Side-chain replacements in a nanobody against an archaeal RelE/ParE family toxin

Target toxin: MYEIIFSRKAAKFISGLPKKYREKIKNILENLRENPYAYPYKKIKGEVNVYRIRIGRYRLLYEVDKKNGRIIVLKIDKRERVYE

Starting nanobody: QVQLVESGGGLVQAGGSLRLSCAASGFTISGYNARWYRQAPGKEREWVAAIDYFFGTTYYADSVKGRFTISRDNAKNTVYLQMNSLKPEDTAVYYCNVIEGGEGRRVDDYWGQGTQVTVSA

Co-folded model of the target and the binder:
């Protein structure tokens, strides 16, 4: 089972989301702790053990650190951003 | 100065209870995952319990599950470990640790000095 660590940017973004989305993210992370590959993920090219999953209109980027037993939530953003 | 100070350790008989405190100064503990570790003489430091700063989800090592409870009091900037049904094998120095992800993939942590817990038969 993995410990969830939030980057400062990810934590700030989640805090600004509606309660319903925060609860959805909480449930997904609880499942990821048991199995980091539980959801349809895309592995990020050019990164070591970094994955992306879809959560409604958002995408969540996370790193799996097997050596230390951690999942680091790197970033959450909207799937379709106007200024990317 | 950033500091974590553990207290509440001591000598207790098997089956007894203790509550450890970890008081933070120089930073706000609620922005960090809080963890307890312990180290018995001649053994490696082992993880005991954790509380997630964002959702408050708690986790326990199998050896303490059902007996220990981690909690947080943000108004007092303090994390607690309630230890019930103590056994001689729980004898150790208990350390408080906090951890937060920094910018990007950096992970920053801080350790307390430890508090001795001794459980007699």

The site covered the toxin's strand residues Glu3 to Phe6, a helical face running from Arg8 to Arg33, and a region around Glu47, Glu63 and Leu74. All complexes were modelled, and every binding outcome is a prediction, not a measurement. Replacements were made in the binder, whose residues are numbered sequentially rather than by an antibody scheme.

Trial 1 changed Phe55 to Leu and Gly101 to Phe. Phe55, in CDR2, had touched target Lys26, and Gly101, in CDR3, had made a backbone hydrogen bond with target Phe6. The pair was flagged as probably binding more loosely than the starting design. Leu55 still reached Lys26, and Phe101 met target Ser7, Ile72 and Leu74, but the backbone bond disappeared, a loss the added packing perhaps could not offset.

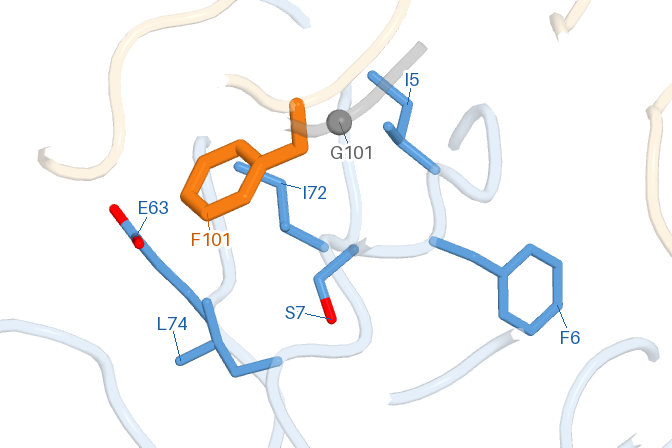
Gly101 to Phe near target Phe6, Ser7, Ile72 and Leu74, with the old side chain gray, the new one orange and target residues blue. Here and below, any dashes link polar atoms that lie close in one sampled model; the text follows the consensus of the predictions, so the two can differ.

Trial 2 changed Tyr53 to Leu and Arg105 to Phe. Tyr53 had rested on target Phe6, while Arg105 had formed salt bridges with target Glu47 and Glu63. The mutant was expected to bind less avidly than the starting design. No reliable complex emerged, possibly because phenylalanine offered those acids no complementary charge.

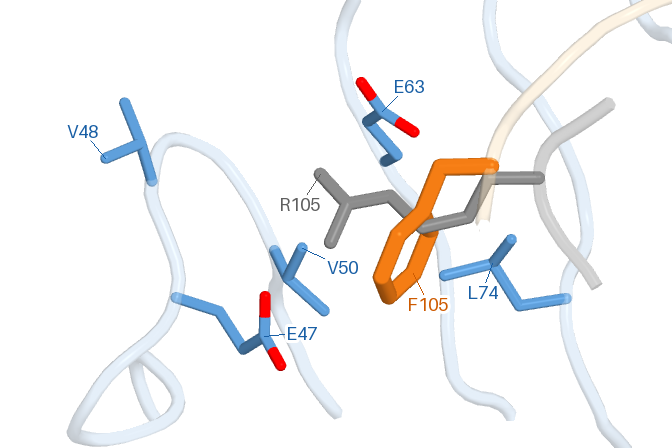
Arg105 to Phe near target Glu47, Glu63 and Leu74.

Trial 3 changed Asn33 to His and Val107 to Trp. Asn33, in CDR1, had hydrogen-bonded to target Glu3 and the Ile4 backbone, and Val107 had touched target Ile72. The predicted effect was reduced affinity. The binder could not be placed with confidence, and either larger side chain might have crowded the target's strands.

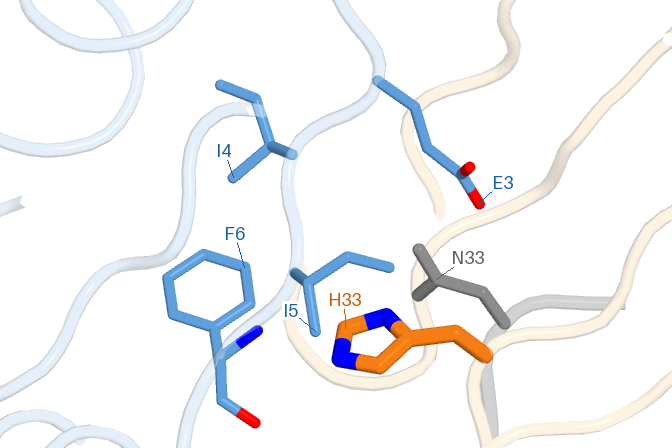
Asn33 to His beside target Glu3, Ile4 and Ile5.

Trial 4 changed Phe54 to Val and Gly104 to Tyr. Phe54 had lain against target Phe6, Ile14, Ser15 and Arg22, whereas Gly104 had only grazed target Ser7 and Leu74. The variant was predicted to bind more tightly and became the best design so far. Val54 fitted against target Phe6, Ala11 and Ile14, and binder Phe55 now reached Ile14 too, while Tyr104 had no stable partner. The smaller residue may have let CDR2 settle onto this hydrophobic patch, though neither replacement was tried alone.

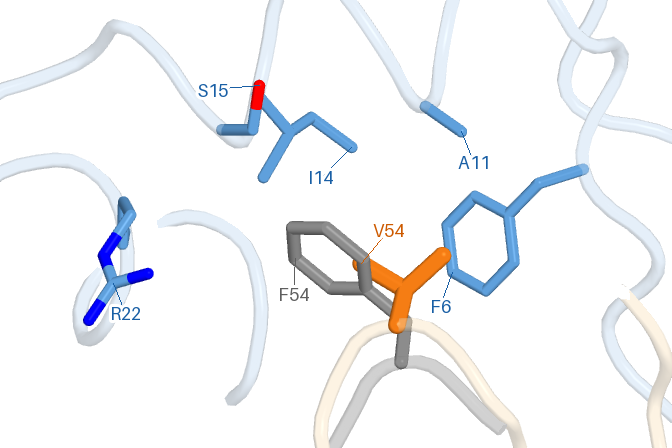
Phe54 to Val among target Phe6, Ala11, Ile14 and Arg22.

Trial 5 changed Tyr53 to Met and Val54 back to Phe. Both had touched target Phe6 and Ala11, and Val54 also Ile14. The pair was flagged as probably looser than the best design so far. Met53 kept only Phe6, and although Phe54 added target Ser15, binder Phe55 lost Ile14. A ring at 54 seemed to obstruct its neighbour.

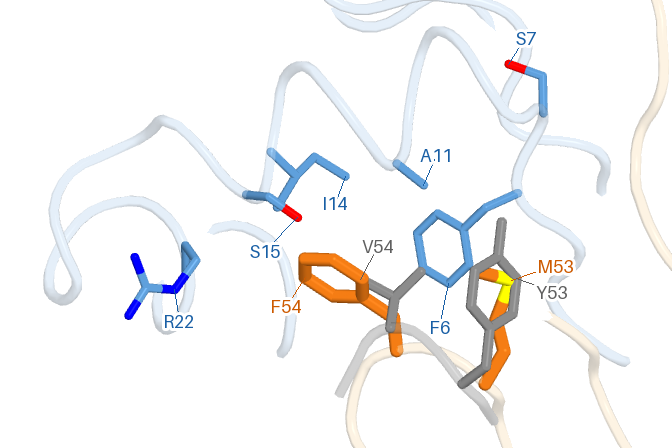
Val54 to Phe and Tyr53 to Met near target Phe6, Ala11, Ile14 and Ser15.

Trial 6 changed Asp52 to Glu and Tyr53 to Ser. Asp52 had scarcely reached target Phe6, while Tyr53 had covered Phe6 and Ala11. The mutant was expected to bind more avidly, and both replacements were carried forward. Ser53 only brushed Phe6, but the longer Glu52 packed against it. Binder Phe55 gained target Ile25, and binder Arg105 gained target Val50, suggesting a closer overall fit.

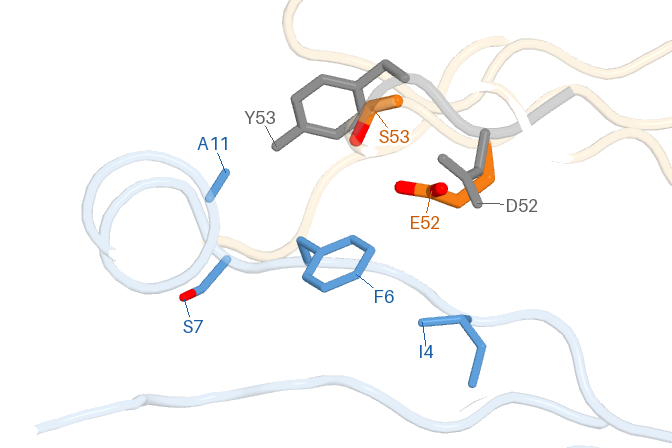
Tyr53 to Ser and Asp52 to Glu near target Phe6 and Ala11.

Trial 7 changed Asn33 to Thr and Phe55 to Gly. Asn33 had kept its bonds to target Glu3 and Ile4, and Phe55 had by then nestled among target Phe6, Ile14, Arg22, Ile25 and Lys26. The prediction was sharply reduced affinity, with no dependable binding position. Glycine presumably left that pocket empty, and threonine may have been too short for asparagine's bonds.

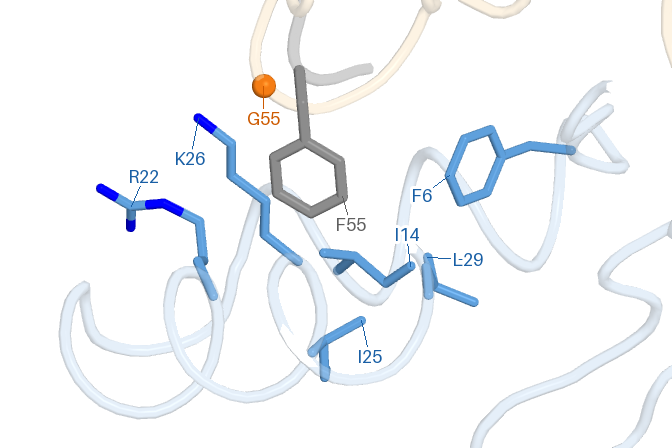
Phe55 to Gly amid target Phe6, Ile14, Arg22, Ile25 and Lys26.

Trial 8 changed Phe55 to Met and Gly101 to Gln, altering the pocket residue and the backbone partner of target Phe6. The variant was predicted to bind much less tightly than the best design so far. Met55 touched the same residues as the ring had. Gln101 met target Ser7 but lost the backbone bond, and binder Arg105 lost its bond to the target Val48 backbone. As in trial 1, a side chain at 101 may have displaced CDR3.

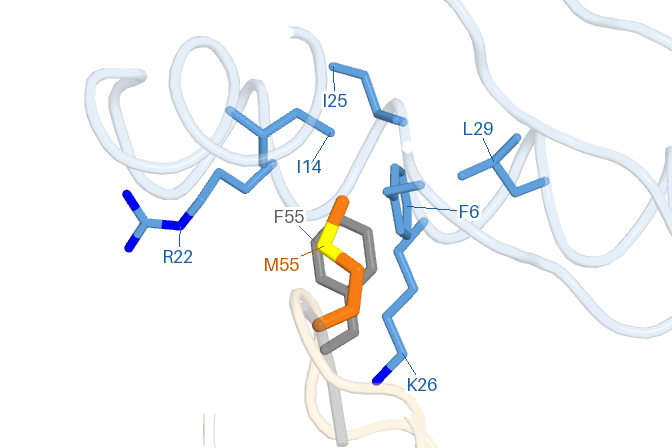
Phe55 to Met amid target Phe6, Ile14, Arg22, Ile25 and Lys26.

Trial 9 changed Tyr59 to Phe and Gly102 to Asp. Tyr59 had hydrogen-bonded to target Glu30 and leaned on Arg33, and Gly102 had skimmed target Ser7. The pair was flagged as probably indistinguishable in binding from the best design so far, which was retained. Phe59 kept Arg33, Asp102 made only glancing contacts, and binder Glu103 gained a salt bridge with target Lys9. Either the hydroxyl mattered little or the new bridge compensated.

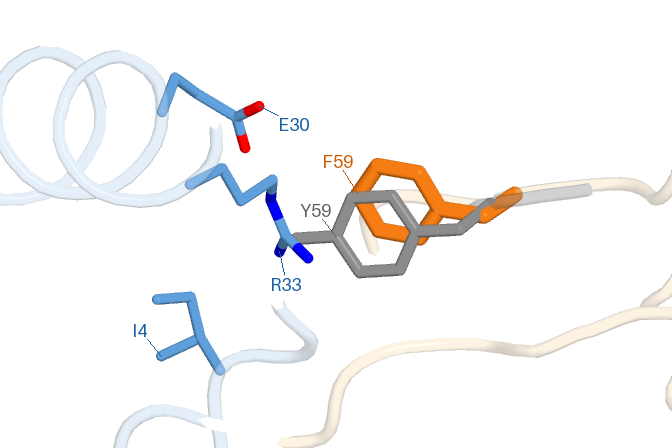
Tyr59 to Phe beside target Glu30 and Arg33.

Trial 10 changed Arg35 to Leu and Ser53 to Ala. Arg35 had formed a salt bridge with target Glu3, despite lying near target Arg70, and Ser53 had brushed target Phe6. The mutant was expected to bind far less avidly. Ala53 packed on Phe6, but Leu35 hardly reached Glu3, and binder Asn33 exchanged its original bonds for one to the Phe6 backbone. Pairing with Glu3 seemed to matter more than relieving repulsion from Arg70.

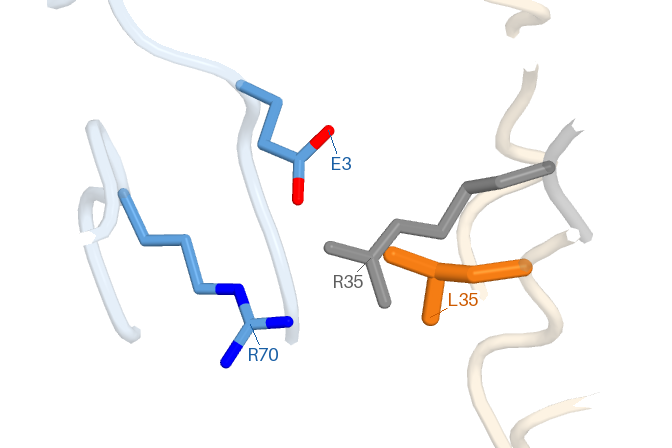
Arg35 to Leu near target Glu3 and Arg70.

Trial 11 changed Glu52 to Ala, Phe55 to Ser and Tyr59 to Arg. These had contacted target Phe6, the Ile14 and Ile25 pocket, and Glu30 and Arg33, respectively. Predicted affinity fell steeply, and no credible complex was obtained. Lost packing and a positive charge near target Arg33 were both plausible causes.

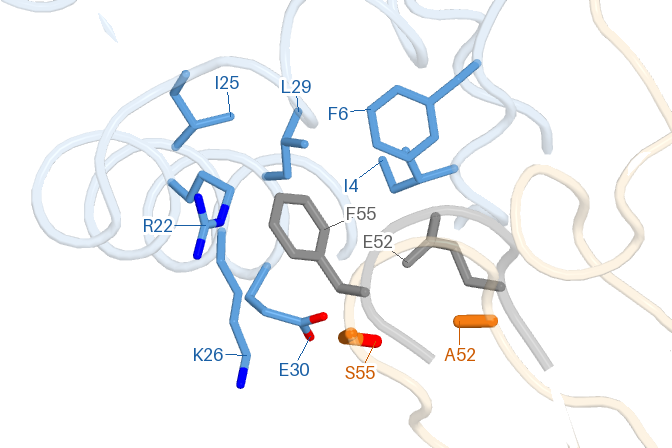
Phe55 to Ser and Glu52 to Ala near target Phe6, Ile25 and Lys26.

Trial 12 changed Arg35 to Tyr and Tyr59 to Lys. Arg35 had paired with target Glu3, and Tyr59 with target Glu30 and Arg33. The variant was predicted to bind much less tightly. Tyr35 hydrogen-bonded to Glu3, but binder Asn33 no longer did, and Lys59 sat near the like-charged Arg33. A neutral bond was probably a poor substitute for the salt bridge, and repulsion may have added to the cost.

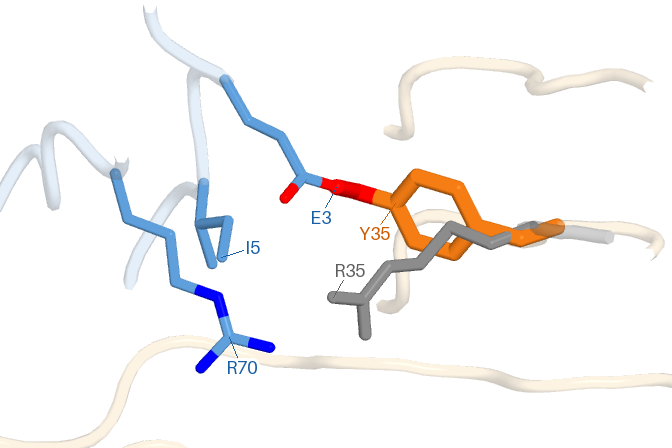
Arg35 to Tyr near target Glu3, Ile5 and Arg70.

Trial 13 changed Arg35 to Asp and Thr57 to Lys. Arg35 had bridged to target Glu3, while Thr57 had lain at the fringe of target Lys26 and Glu30. The pair was flagged as probably far looser than the best design so far. Lys57 gained a salt bridge with Glu30, but Asp35 faced Glu3 with the same charge, which likely outweighed it.

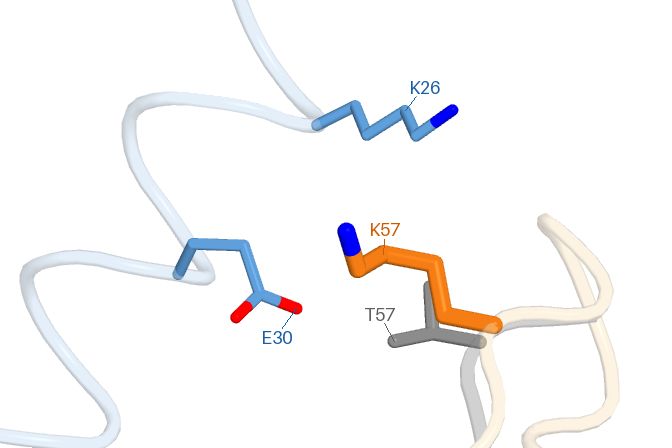
Thr57 to Lys beside target Lys26 and Glu30.

Trial 14 changed Arg35 to Ile and Phe55 to Tyr, again involving the partner of target Glu3 and the pocket residue. The mutant was expected to bind far less avidly. Its placement was too uncertain to show contacts. Losing the salt bridge could have sufficed, so the effect of the added hydroxyl remained unresolved.

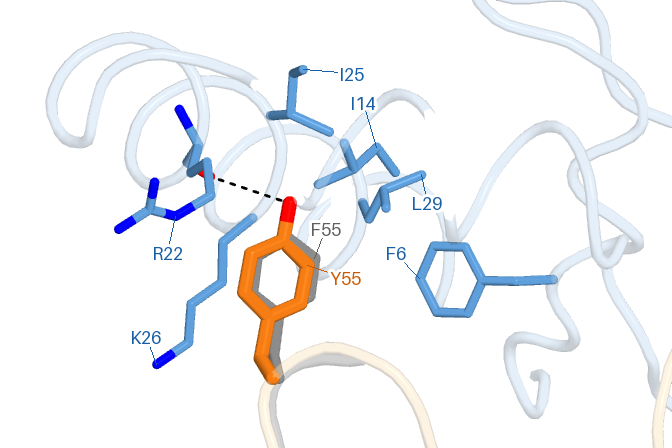
Phe55 to Tyr amid target Phe6, Ile14, Ile25 and Lys26.

Trial 15 changed Gly31 to Asp, Glu100 to Gly and Glu103 to Asp. Only Glu100 had held a steady contact, packing against target Arg8 and forming a salt bridge with it. The predicted effect was enhanced affinity, making this the best design so far. Asp31 took over both interactions, Gly100 lightly touched target Ile5 and Phe6, and Asp103 found no lasting partner. Arg8 may have been better approached from CDR1, although the individual contributions were not separated.

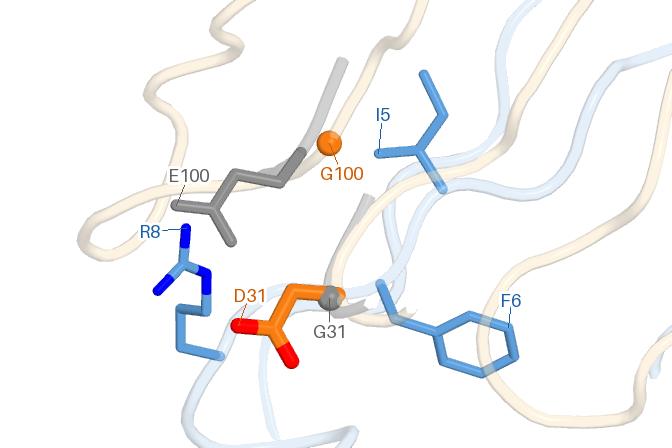
Glu100 to Gly and Gly31 to Asp near target Ile5, Phe6 and Arg8.

Trial 16 changed Val54 to Leu and Gly102 to Thr. Val54 had sat against target Phe6, Ala11 and Ile14, and Gly102 had grazed target Ser7 and Arg8. The variant was predicted to bind about as well as the best design so far and was not adopted. Leu54 kept the same partners and Thr102 stayed peripheral, suggesting that either aliphatic residue suited position 54.

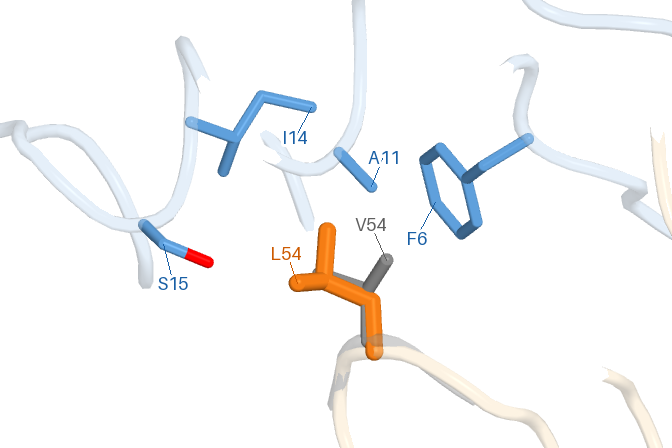
Val54 to Leu against target Phe6, Ala11 and Ile14.

Trial 17 changed Phe55 to Gln and Arg105 to Lys. Phe55 had filled its pocket, and Arg105 had bridged target Glu47 and Glu63 while bonding to the Val48 backbone. The pair was flagged as probably much looser. Gln55 bonded to the target Arg22 backbone and touched Lys26 but left the hydrophobic residues. Lys105 lost the Glu63 bridge and the Val48 bond, probably because its single amine could not span the partners of arginine's broad tip.

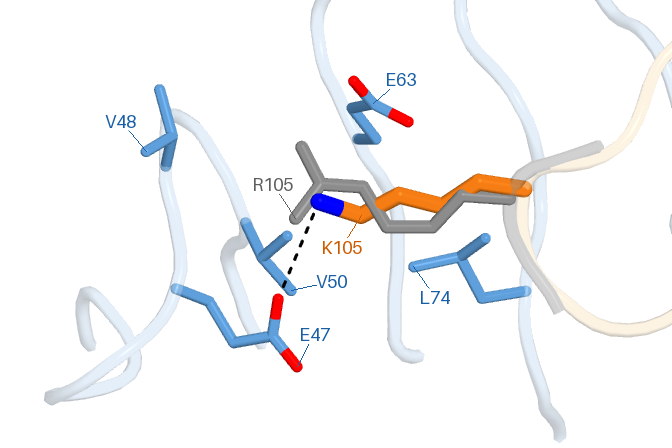
Arg105 to Lys near target Glu47, Val48 and Glu63.

The overall best design came from trial 15 and carried Asp31, Glu52, Ser53, Val54, Gly100, Asp103 and Tyr104. It was predicted to bind far better than the start, with a confidently modelled interface in which Tyr104 hydrogen-bonded to target Glu47 and packed on Leu74.

Final nanobody: QVQLVESGGGLVQAGGSLRLSCAASGFTISDYNARWYRQAPGKEREWVAAIESVFGTTYYADSVKGRFTISRDNAKNTVYLQMNSLKPEDTAVYYCNVIGGGDYRRVDDYWGQGTQVTVSA

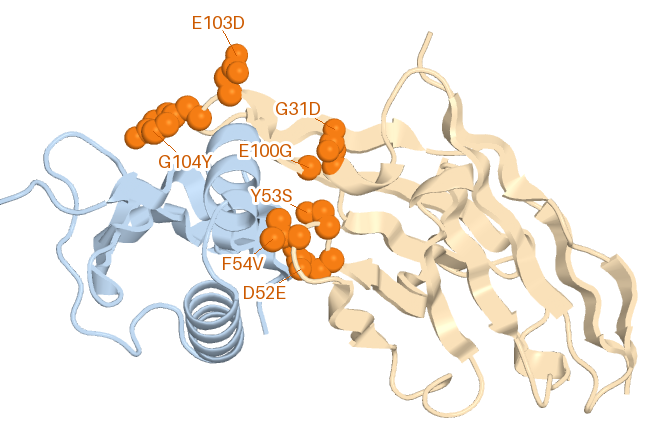
The whole final complex, with the target pale blue, the binder pale orange and side chains differing from the start as orange spheres.

Although replacements were always tried in combination, the predictions favored a consistent arrangement. The hydrophobic patch around target Phe6, Ile14 and Ile25 was best served by binder Phe55, with Val or Leu at 54, and Glu52 beside a small residue at 53. The target's exposed strand suited Asn33 and Gly101 as backbone partners. Its charges favored binder Arg35 opposite Glu3, Arg105 between Glu47 and Glu63, and an acid such as Asp31 at Arg8. An aromatic ring at 59 suited target Arg33, while position 102 appeared tolerant. The predictions argued against replacing Phe55 or either arginine, adding a side chain at 101, restoring the ring at 54, or putting a positive charge at 59.